The starting design is a 120-residue nanobody that sits across several strands of its target, the histone acetyltransferase Rv0428c-like SH3 domain-containing protein from Microbacteriaceae.

Target sequence: MSSAAAAAARFVTEAAIGTRVVVRRTIEGGVTDAVGYLRACGPVDCVVETKRGLVTIVLAEIVAAKEVPPPPAPRAPRHPFAD

Starting nanobody: DVQLVESGGGLVQAGGSLRLSCAASGFTFRDYVMYWGRQAPGKGREWVSFILSNSTNAAYASSVKGRFTISRDNAKNTLYLQMNNLKPEDTALYYCAKLGTSPDELVNSWGQGTQVTVSS

Predicted structure:
Amino acid sequence: MSSAAAAAARFVTEAAIGTRVVVRRTIEGGVTDAVGYLRACGPVDCVVETKRGLVTIVLAEIVAAKEVPPPPAPRAPRHPFAD
Amino acid sequence: DVQLVESGGGLVQAGGSLRLSCAASGFTFRDYVMYWGRQAPGKGREWVSFILSNSTNAAYASSVKGRFTISRDNAKNTLYLQMNNLKPEDTALYYCAKLGTSPDELVNSWGQGTQVTVSS
Repeated sequence: MSSAAAAAARFVTEAAIGTRVVVRRTIEGGVTDAVGYLRACGPVDCVVETKRGLVTIVLAEIVAAKEVPPPPAPRAPRHPFAD
Repeated sequence: DVQLVESGGGLVQAGGSLRLSCAASGFTFRDYVMYWGRQAPGKGREWVSFILSNSTNAAYASSVKGRFTISRDNAKNTLYLQMNNLKPEDTALYYCAKLGTSPDELVNSWGQGTQVTVSS
């Protein structure tokens, strides 16, 4: 495991639950990213809630990870005022 | 082939309890994060609770935290959901799944579900 990959796995295991993250991991044929909220992290795997659903990420497959800012806020709500 | 068979649903009065079971076969159960989801008529699917592979770590949607408890028995390849203090808004089809690496995998790896109906 490269030292960059080890640092990414440590970031994920040490981040607070609820942190918005991007996690890049190996897959067959390349890499893919998961973007969303960290909901749990155990010794082998973690779970990120993406806008399309929950995904499992195996820590040993992580190649990069970082905290990301929240998505842009939607425009004003259709019904009650936000204030 | 992956098979997930839910049971334990039924009709119950508000404030009551139910325990759901999910019998799993066709995969190495202990290696997967397992979860319960639900879908009320005319609503989208939502996750309810999940439990990490071969660990006691679990998470709950805010709407059920403190009332529902997920557990697993890896020797029996069975996932459970204890539901206490049930409310009419808990009425839904409850399904279990093994959590995949893609959100689209969840749709393809769930059972038929078990209906929970909570009357006032």

All complexes here are modelled, so every binding outcome is a prediction, not a measurement. Residues are numbered sequentially along each chain, without an antibody numbering scheme.

The binder's Val33, in CDR1, rests against target Val47 and Thr56, and its framework Trp47 hydrogen-bonds to target Glu49. In CDR2, Phe50 and Leu52 lie along the target's Arg39 to Cys41 strand, while Ser53 hydrogen-bonds to target Asp45. CDR3 follows the target from Arg52 to Thr56 and also reaches its Arg25. Each mutant is compared with the parent sequence, meaning the best design up to that point.

Q: Is Val33Lys, in CDR1, predicted to raise, lower or preserve binding?

A: It lowers it. Valine fits against target Val47 and Thr56, whereas the lysine mutant has no reliable placement on the target. A long, charged side chain probably suits this small, largely nonpolar patch poorly.

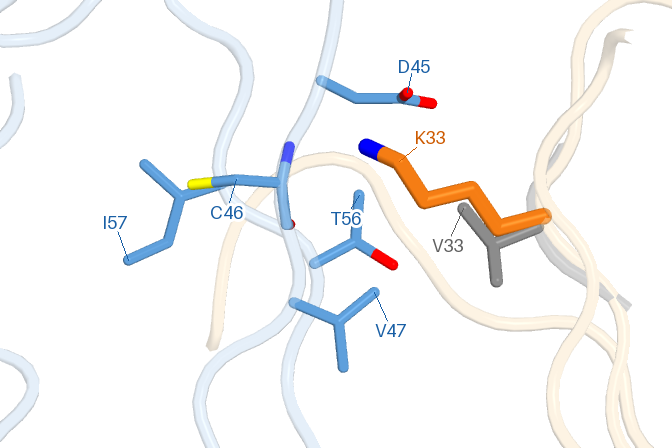
Val33Lys laid onto the parent's pose near target Val47 and Thr56, with the old side chain gray, the new one orange and target residues blue. Dashes in these pictures mark polar contacts in a single prediction; some don't hold up in repeat predictions, and the text doesn't count them.

Q: How does Asn57Thr, in CDR2, change the predicted affinity?

A: It raises it, and this mutant becomes the parent sequence. Asparagine only grazes target Cys41 and Gly42, and threonine adds a faint touch on Ala40. Elsewhere, binder Asn54 gains contact with target Pro43, while binder Pro103 leaves target Gly53. CDR2 may settle better, though the contacts at position 57 explain little.

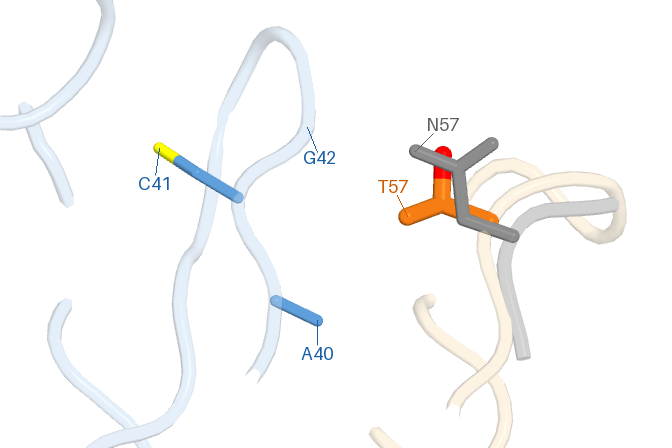
Asn57Thr beside target Ala40, Cys41 and Gly42.

Q: Does Asn54Arg, in CDR2, hurt or help modelled binding?

A: Neither, so the parent sequence stays. Asparagine leans on Pro43 in a target loop, while arginine finds no lasting partner. That contact appears to be dispensable.

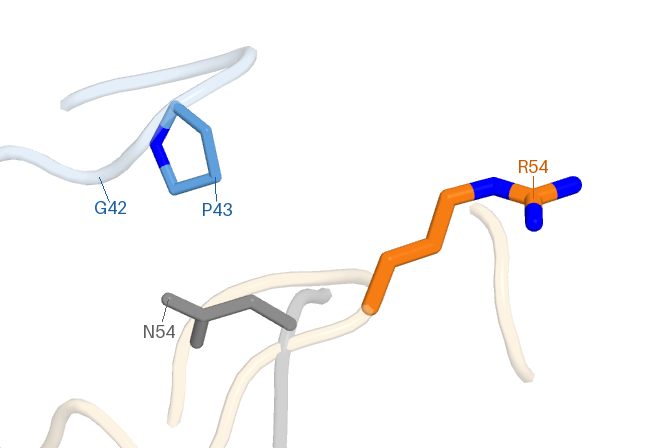
Asn54Arg near target Gly42 and Pro43.

Q: Is Phe50Val, in CDR2, favourable or unfavourable for predicted binding?

A: Favourable, and the substitution is carried forward. Phenylalanine presses against target Arg39, Ala40, Val47 and Leu54. Valine merely brushes Val47 and Leu54, but binder Thr101 now meets target Thr56. The ring may have crowded the interface, so touching more of the target need not mean fitting it better.

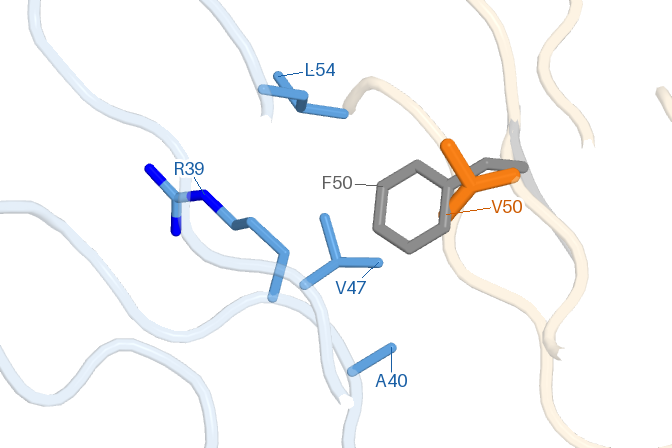
Phe50Val with target Arg39, Ala40, Val47 and Leu54.

Q: Does Asp104Tyr, in CDR3, raise, lower or preserve computed binding?

A: It lowers it. Aspartate forms a salt bridge with Arg52 in a target loop. Tyrosine has no negative charge and makes no consistent contact in its place, which likely explains the decline.

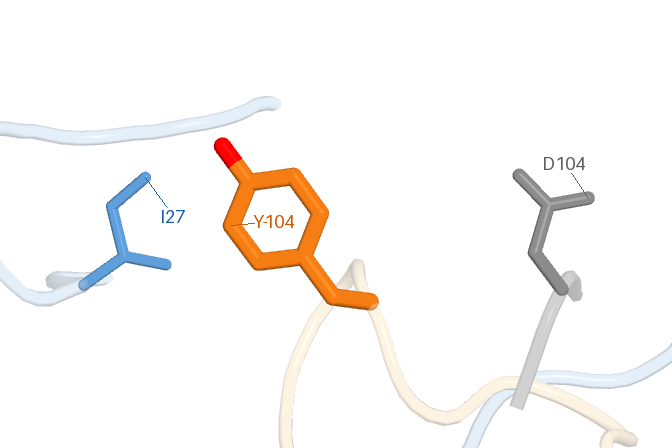
Asp104Tyr with target Ile27, the parent binder laid onto the new pose.

Q: How is Leu99Gly, in CDR3, expected to change affinity?

A: It lowers it sharply. Leucine nestles against target Val47, Leu54 and Val55 and makes a backbone hydrogen bond to Thr56. Glycine keeps only a light touch on Thr56, and binder Thr101 also loses its packing there. Removing the side chain probably leaves a hydrophobic patch uncovered and loosens the loop.

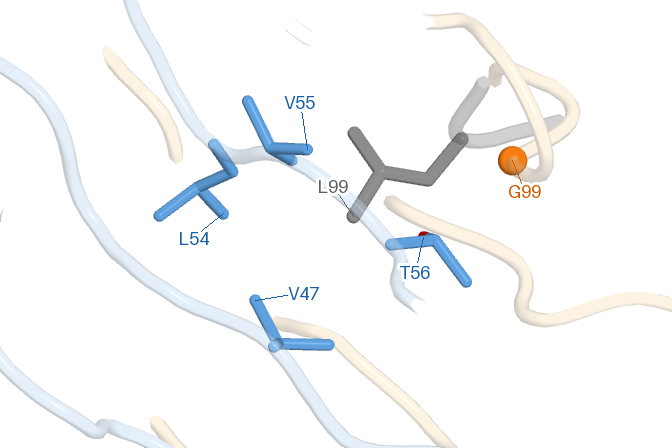
Leu99Gly with target Val47, Leu54, Val55 and Thr56.

Q: Does Leu52His, in CDR2, hurt or help predicted binding?

A: It hurts a great deal. Leucine lies against target Ala40, Cys41 and Asp45. With histidine the binder adopts a different pose, in which the new residue hydrogen-bonds to target Glu49 and rests on Glu49 and Leu54. The polar ring seems a poor match for the original site.

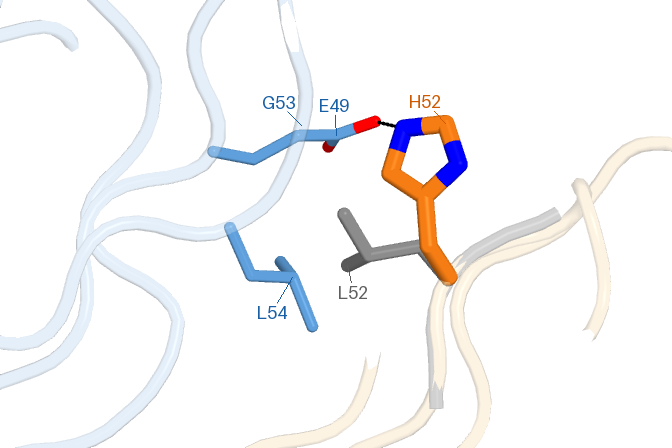
Leu52His with target Glu49, Gly53 and Leu54, the parent binder laid onto the new pose.

Q: Is Gly100His, in CDR3, favourable or unfavourable for modelled binding?

A: Strongly unfavourable. The backbone-to-backbone hydrogen bond with target Thr56 survives, but binder Val33 loses its packing against target Val47, as does binder Thr101 against Thr56. Making room for a bulky side chain may push these parts of the interface apart.

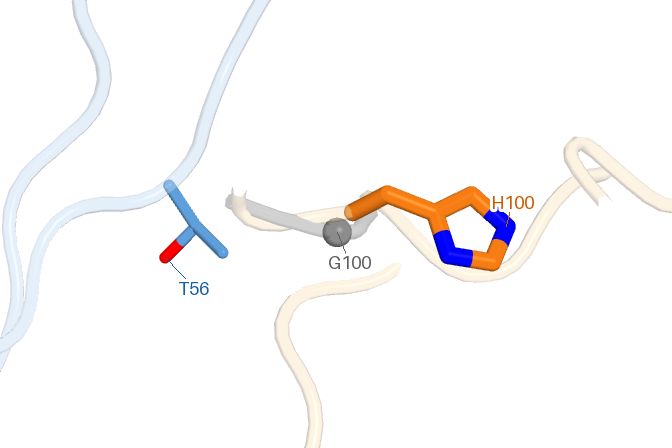
Gly100His beside target Thr56.

Q: Is Asp31Pro, in CDR1, expected to raise, lower or preserve binding?

A: It preserves it, and the parent sequence is unchanged. Both residues just skim target Asp45. This peripheral position appears to tolerate the loss of a charge and a stiffer backbone.

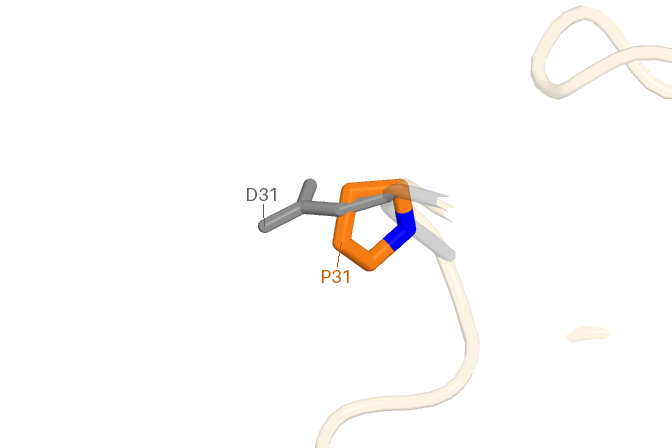
Asp31Pro, with no target residue close enough to be drawn.

Q: How does Leu99Glu, in CDR3, change the computed affinity?

A: It lowers it greatly. Leucine covers target Val47, Leu54 and Val55, but with glutamate no dependable pose emerges. Burying a carboxylate against these nonpolar side chains would strip away its water without offering a compensating charge.

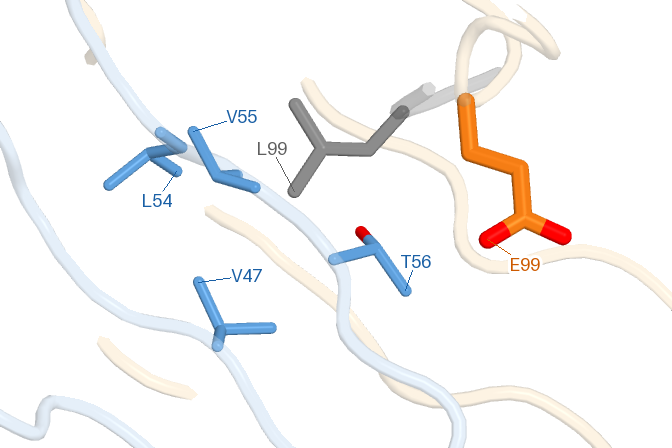
Leu99Glu with target Val47, Leu54, Val55 and Thr56.

Q: Does Asp104Glu, in CDR3, hurt or help predicted binding?

A: It helps, and Glu104 joins Thr57 and Val50 in the parent sequence. Both acids form the salt bridge with target Arg52, and the gain comes despite binder Thr101 losing its packing against target Thr56. Glutamate's extra methylene may let the charges meet at a more comfortable distance or angle.

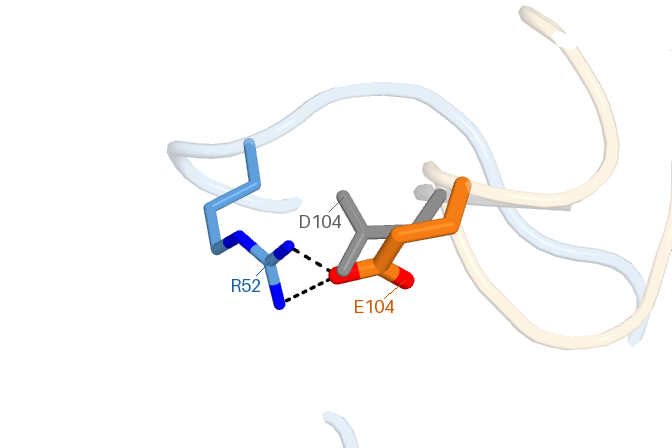
Asp104Glu beside target Arg52.

Q: Is Val50Phe, in CDR2, favourable or unfavourable for computed binding?

A: Unfavourable by a wide margin. Where valine lightly touches target Val47 and Leu54, the restored ring presses on these and on Arg39 and Ala40. Meanwhile target Asp45 loses its packing with binder Val33 and its backbone hydrogen bond with binder Ser53, and binder Ala59 parts from target Arg39. This supports the idea that bulk here keeps neighbouring residues from seating.

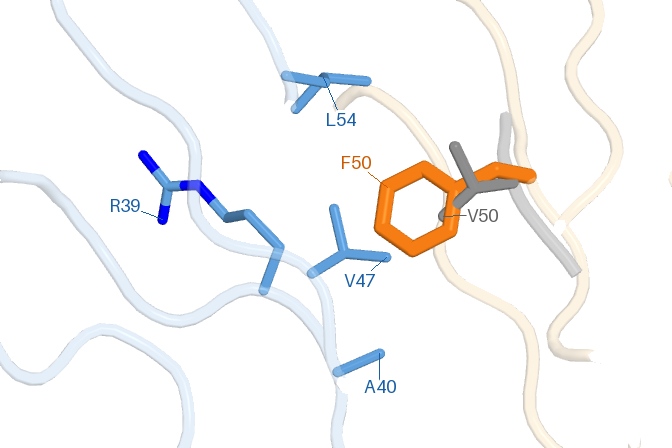
Val50Phe with target Arg39, Ala40, Val47 and Leu54.

Q: Does Leu99Asp, in CDR3, raise, lower or preserve modelled binding?

A: It lowers it severely. Leucine's fit against target Val47, Leu54 and Val55 gives way to a complex that cannot be placed with confidence. Taken with glycine and glutamate, this suggests that the loss of nonpolar bulk is the shared problem, whether or not a charge is added.

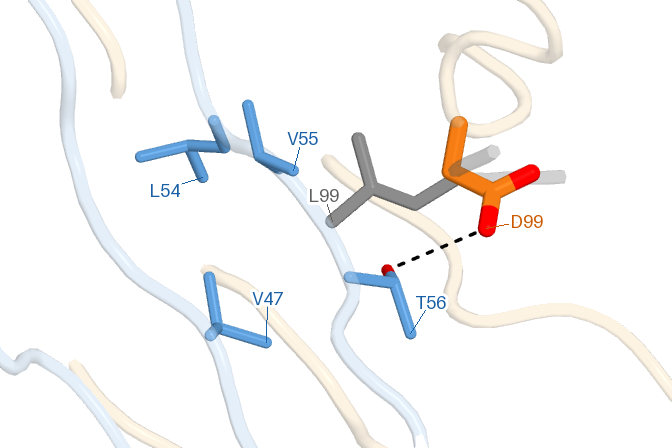
Leu99Asp with target Val47, Leu54, Val55 and Thr56.

Q: How does Thr101His, in CDR3, change the predicted affinity?

A: It lowers it. Histidine keeps the backbone hydrogen bond to target Arg25 and adds a hydrogen bond to the backbone of target Thr56, while binder Pro103 regains target Gly53. These contacts do not explain the decline.

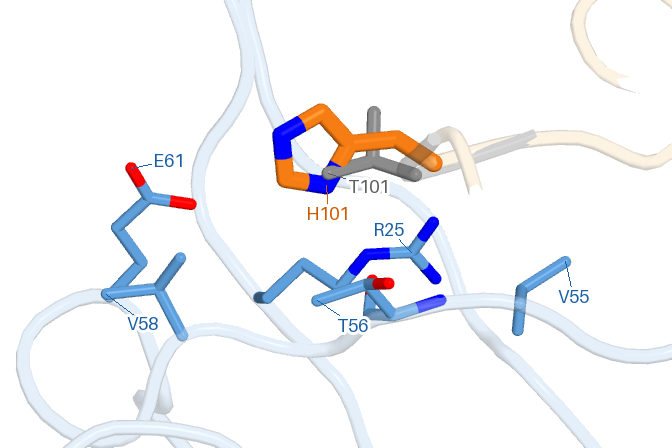
Thr101His with target Arg25, Val55, Thr56, Val58 and Glu61.

Q: Is Pro103Trp, in CDR3, expected to hurt or help binding?

A: It hurts. Proline sits against target Arg52 and Val55, whereas the larger tryptophan meets only Arg52. The cost may come from losing Val55, from losing proline's restraint on the loop, or from both.

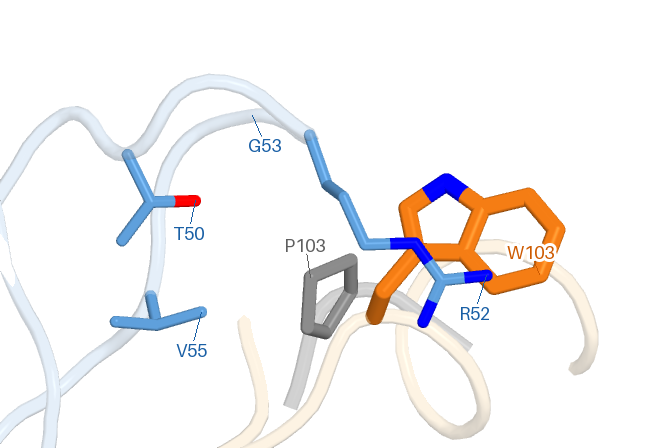
Pro103Trp with target Thr50, Arg52, Gly53 and Val55.

Q: Is Leu52Ile, in CDR2, favourable or unfavourable for predicted binding?

A: Neither; it looks neutral, and leucine stays. Isoleucine retains contact with target Ala40, Cys41 and Asp45 and adds Cys46. However, binder Ser53 loses its backbone hydrogen bond to Asp45, and binder Asn54 leaves target Pro43. Unlike histidine, another aliphatic residue of leucine's size seems acceptable here.

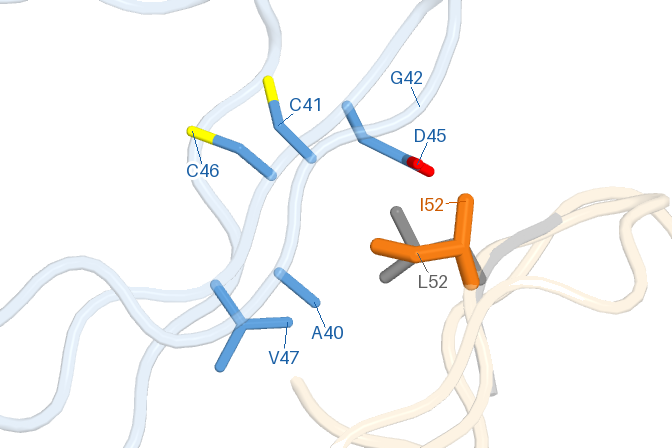
Leu52Ile with target Ala40, Cys41, Asp45 and Cys46.

Q: Does Ser102Thr, in CDR3, raise, lower or preserve computed binding?

A: It preserves it, and serine is kept. Either residue makes only glancing contact with target Val55, so the added methyl group apparently finds little to do.

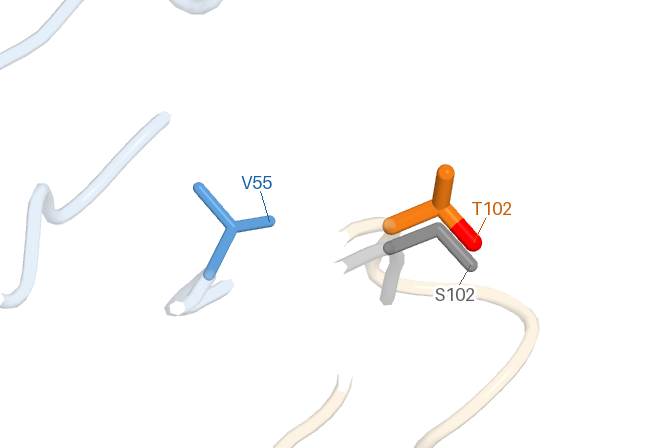
Ser102Thr near target Val55.

The best-ranked design in the series carries Phe50Val, Asn57Thr and Asp104Glu. It is predicted to bind far better than the starting nanobody, and its interface is modelled with confidence.

Final nanobody: DVQLVESGGGLVQAGGSLRLSCAASGFTFRDYVMYWGRQAPGKGREWVSVILSNSTTAAYASSVKGRFTISRDNAKNTLYLQMNNLKPEDTALYYCAKLGTSPEELVNSWGQGTQVTVSS

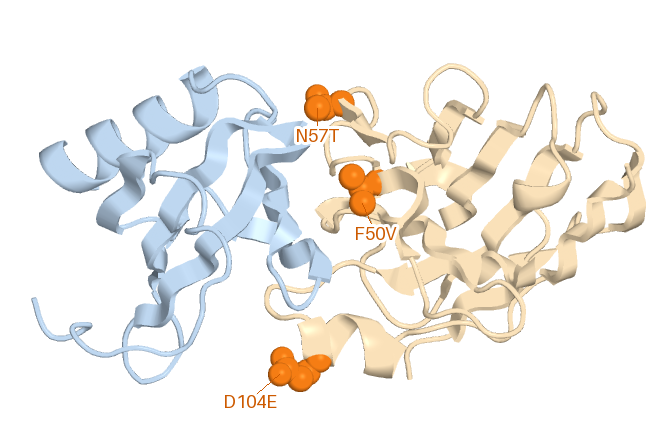
The whole final complex, with the target pale blue, the binder pale orange and the side chains of binder Val50, Thr57 and Glu104 as orange spheres.

Against this target, the predictions favour a binder that covers the nonpolar faces of the strands with aliphatic side chains. Binder Leu99 serves the target's Val47, Leu54 and Val55 patch, binder Val33 sits beside it on Val47 and Thr56, and leucine or isoleucine at binder position 52 covers target Ala40 and Cys41. Position 50 does better with compact valine than with phenylalanine, and position 57 with threonine than with asparagine.

Along CDR3, the models favour glycine at 100, paired with the backbone of target Thr56, along with threonine at 101 and proline at 103. Position 104 calls for an acid facing target Arg52, preferably glutamate. The hydrogen bonds from binder Trp47 and Ser53 to target Glu49 and Asp45 persist, though no mutant tests them directly, and the substitutions tried at binder positions 31, 54 and 102 make little difference.

The predictions argue against charges at binder positions 33 and 99, removing the side chain at 99, and giving up the salt bridge at 104. They also disfavour the bulky rings tried at 50, 52, 100, 101 and 103, even where a ring adds contacts of its own.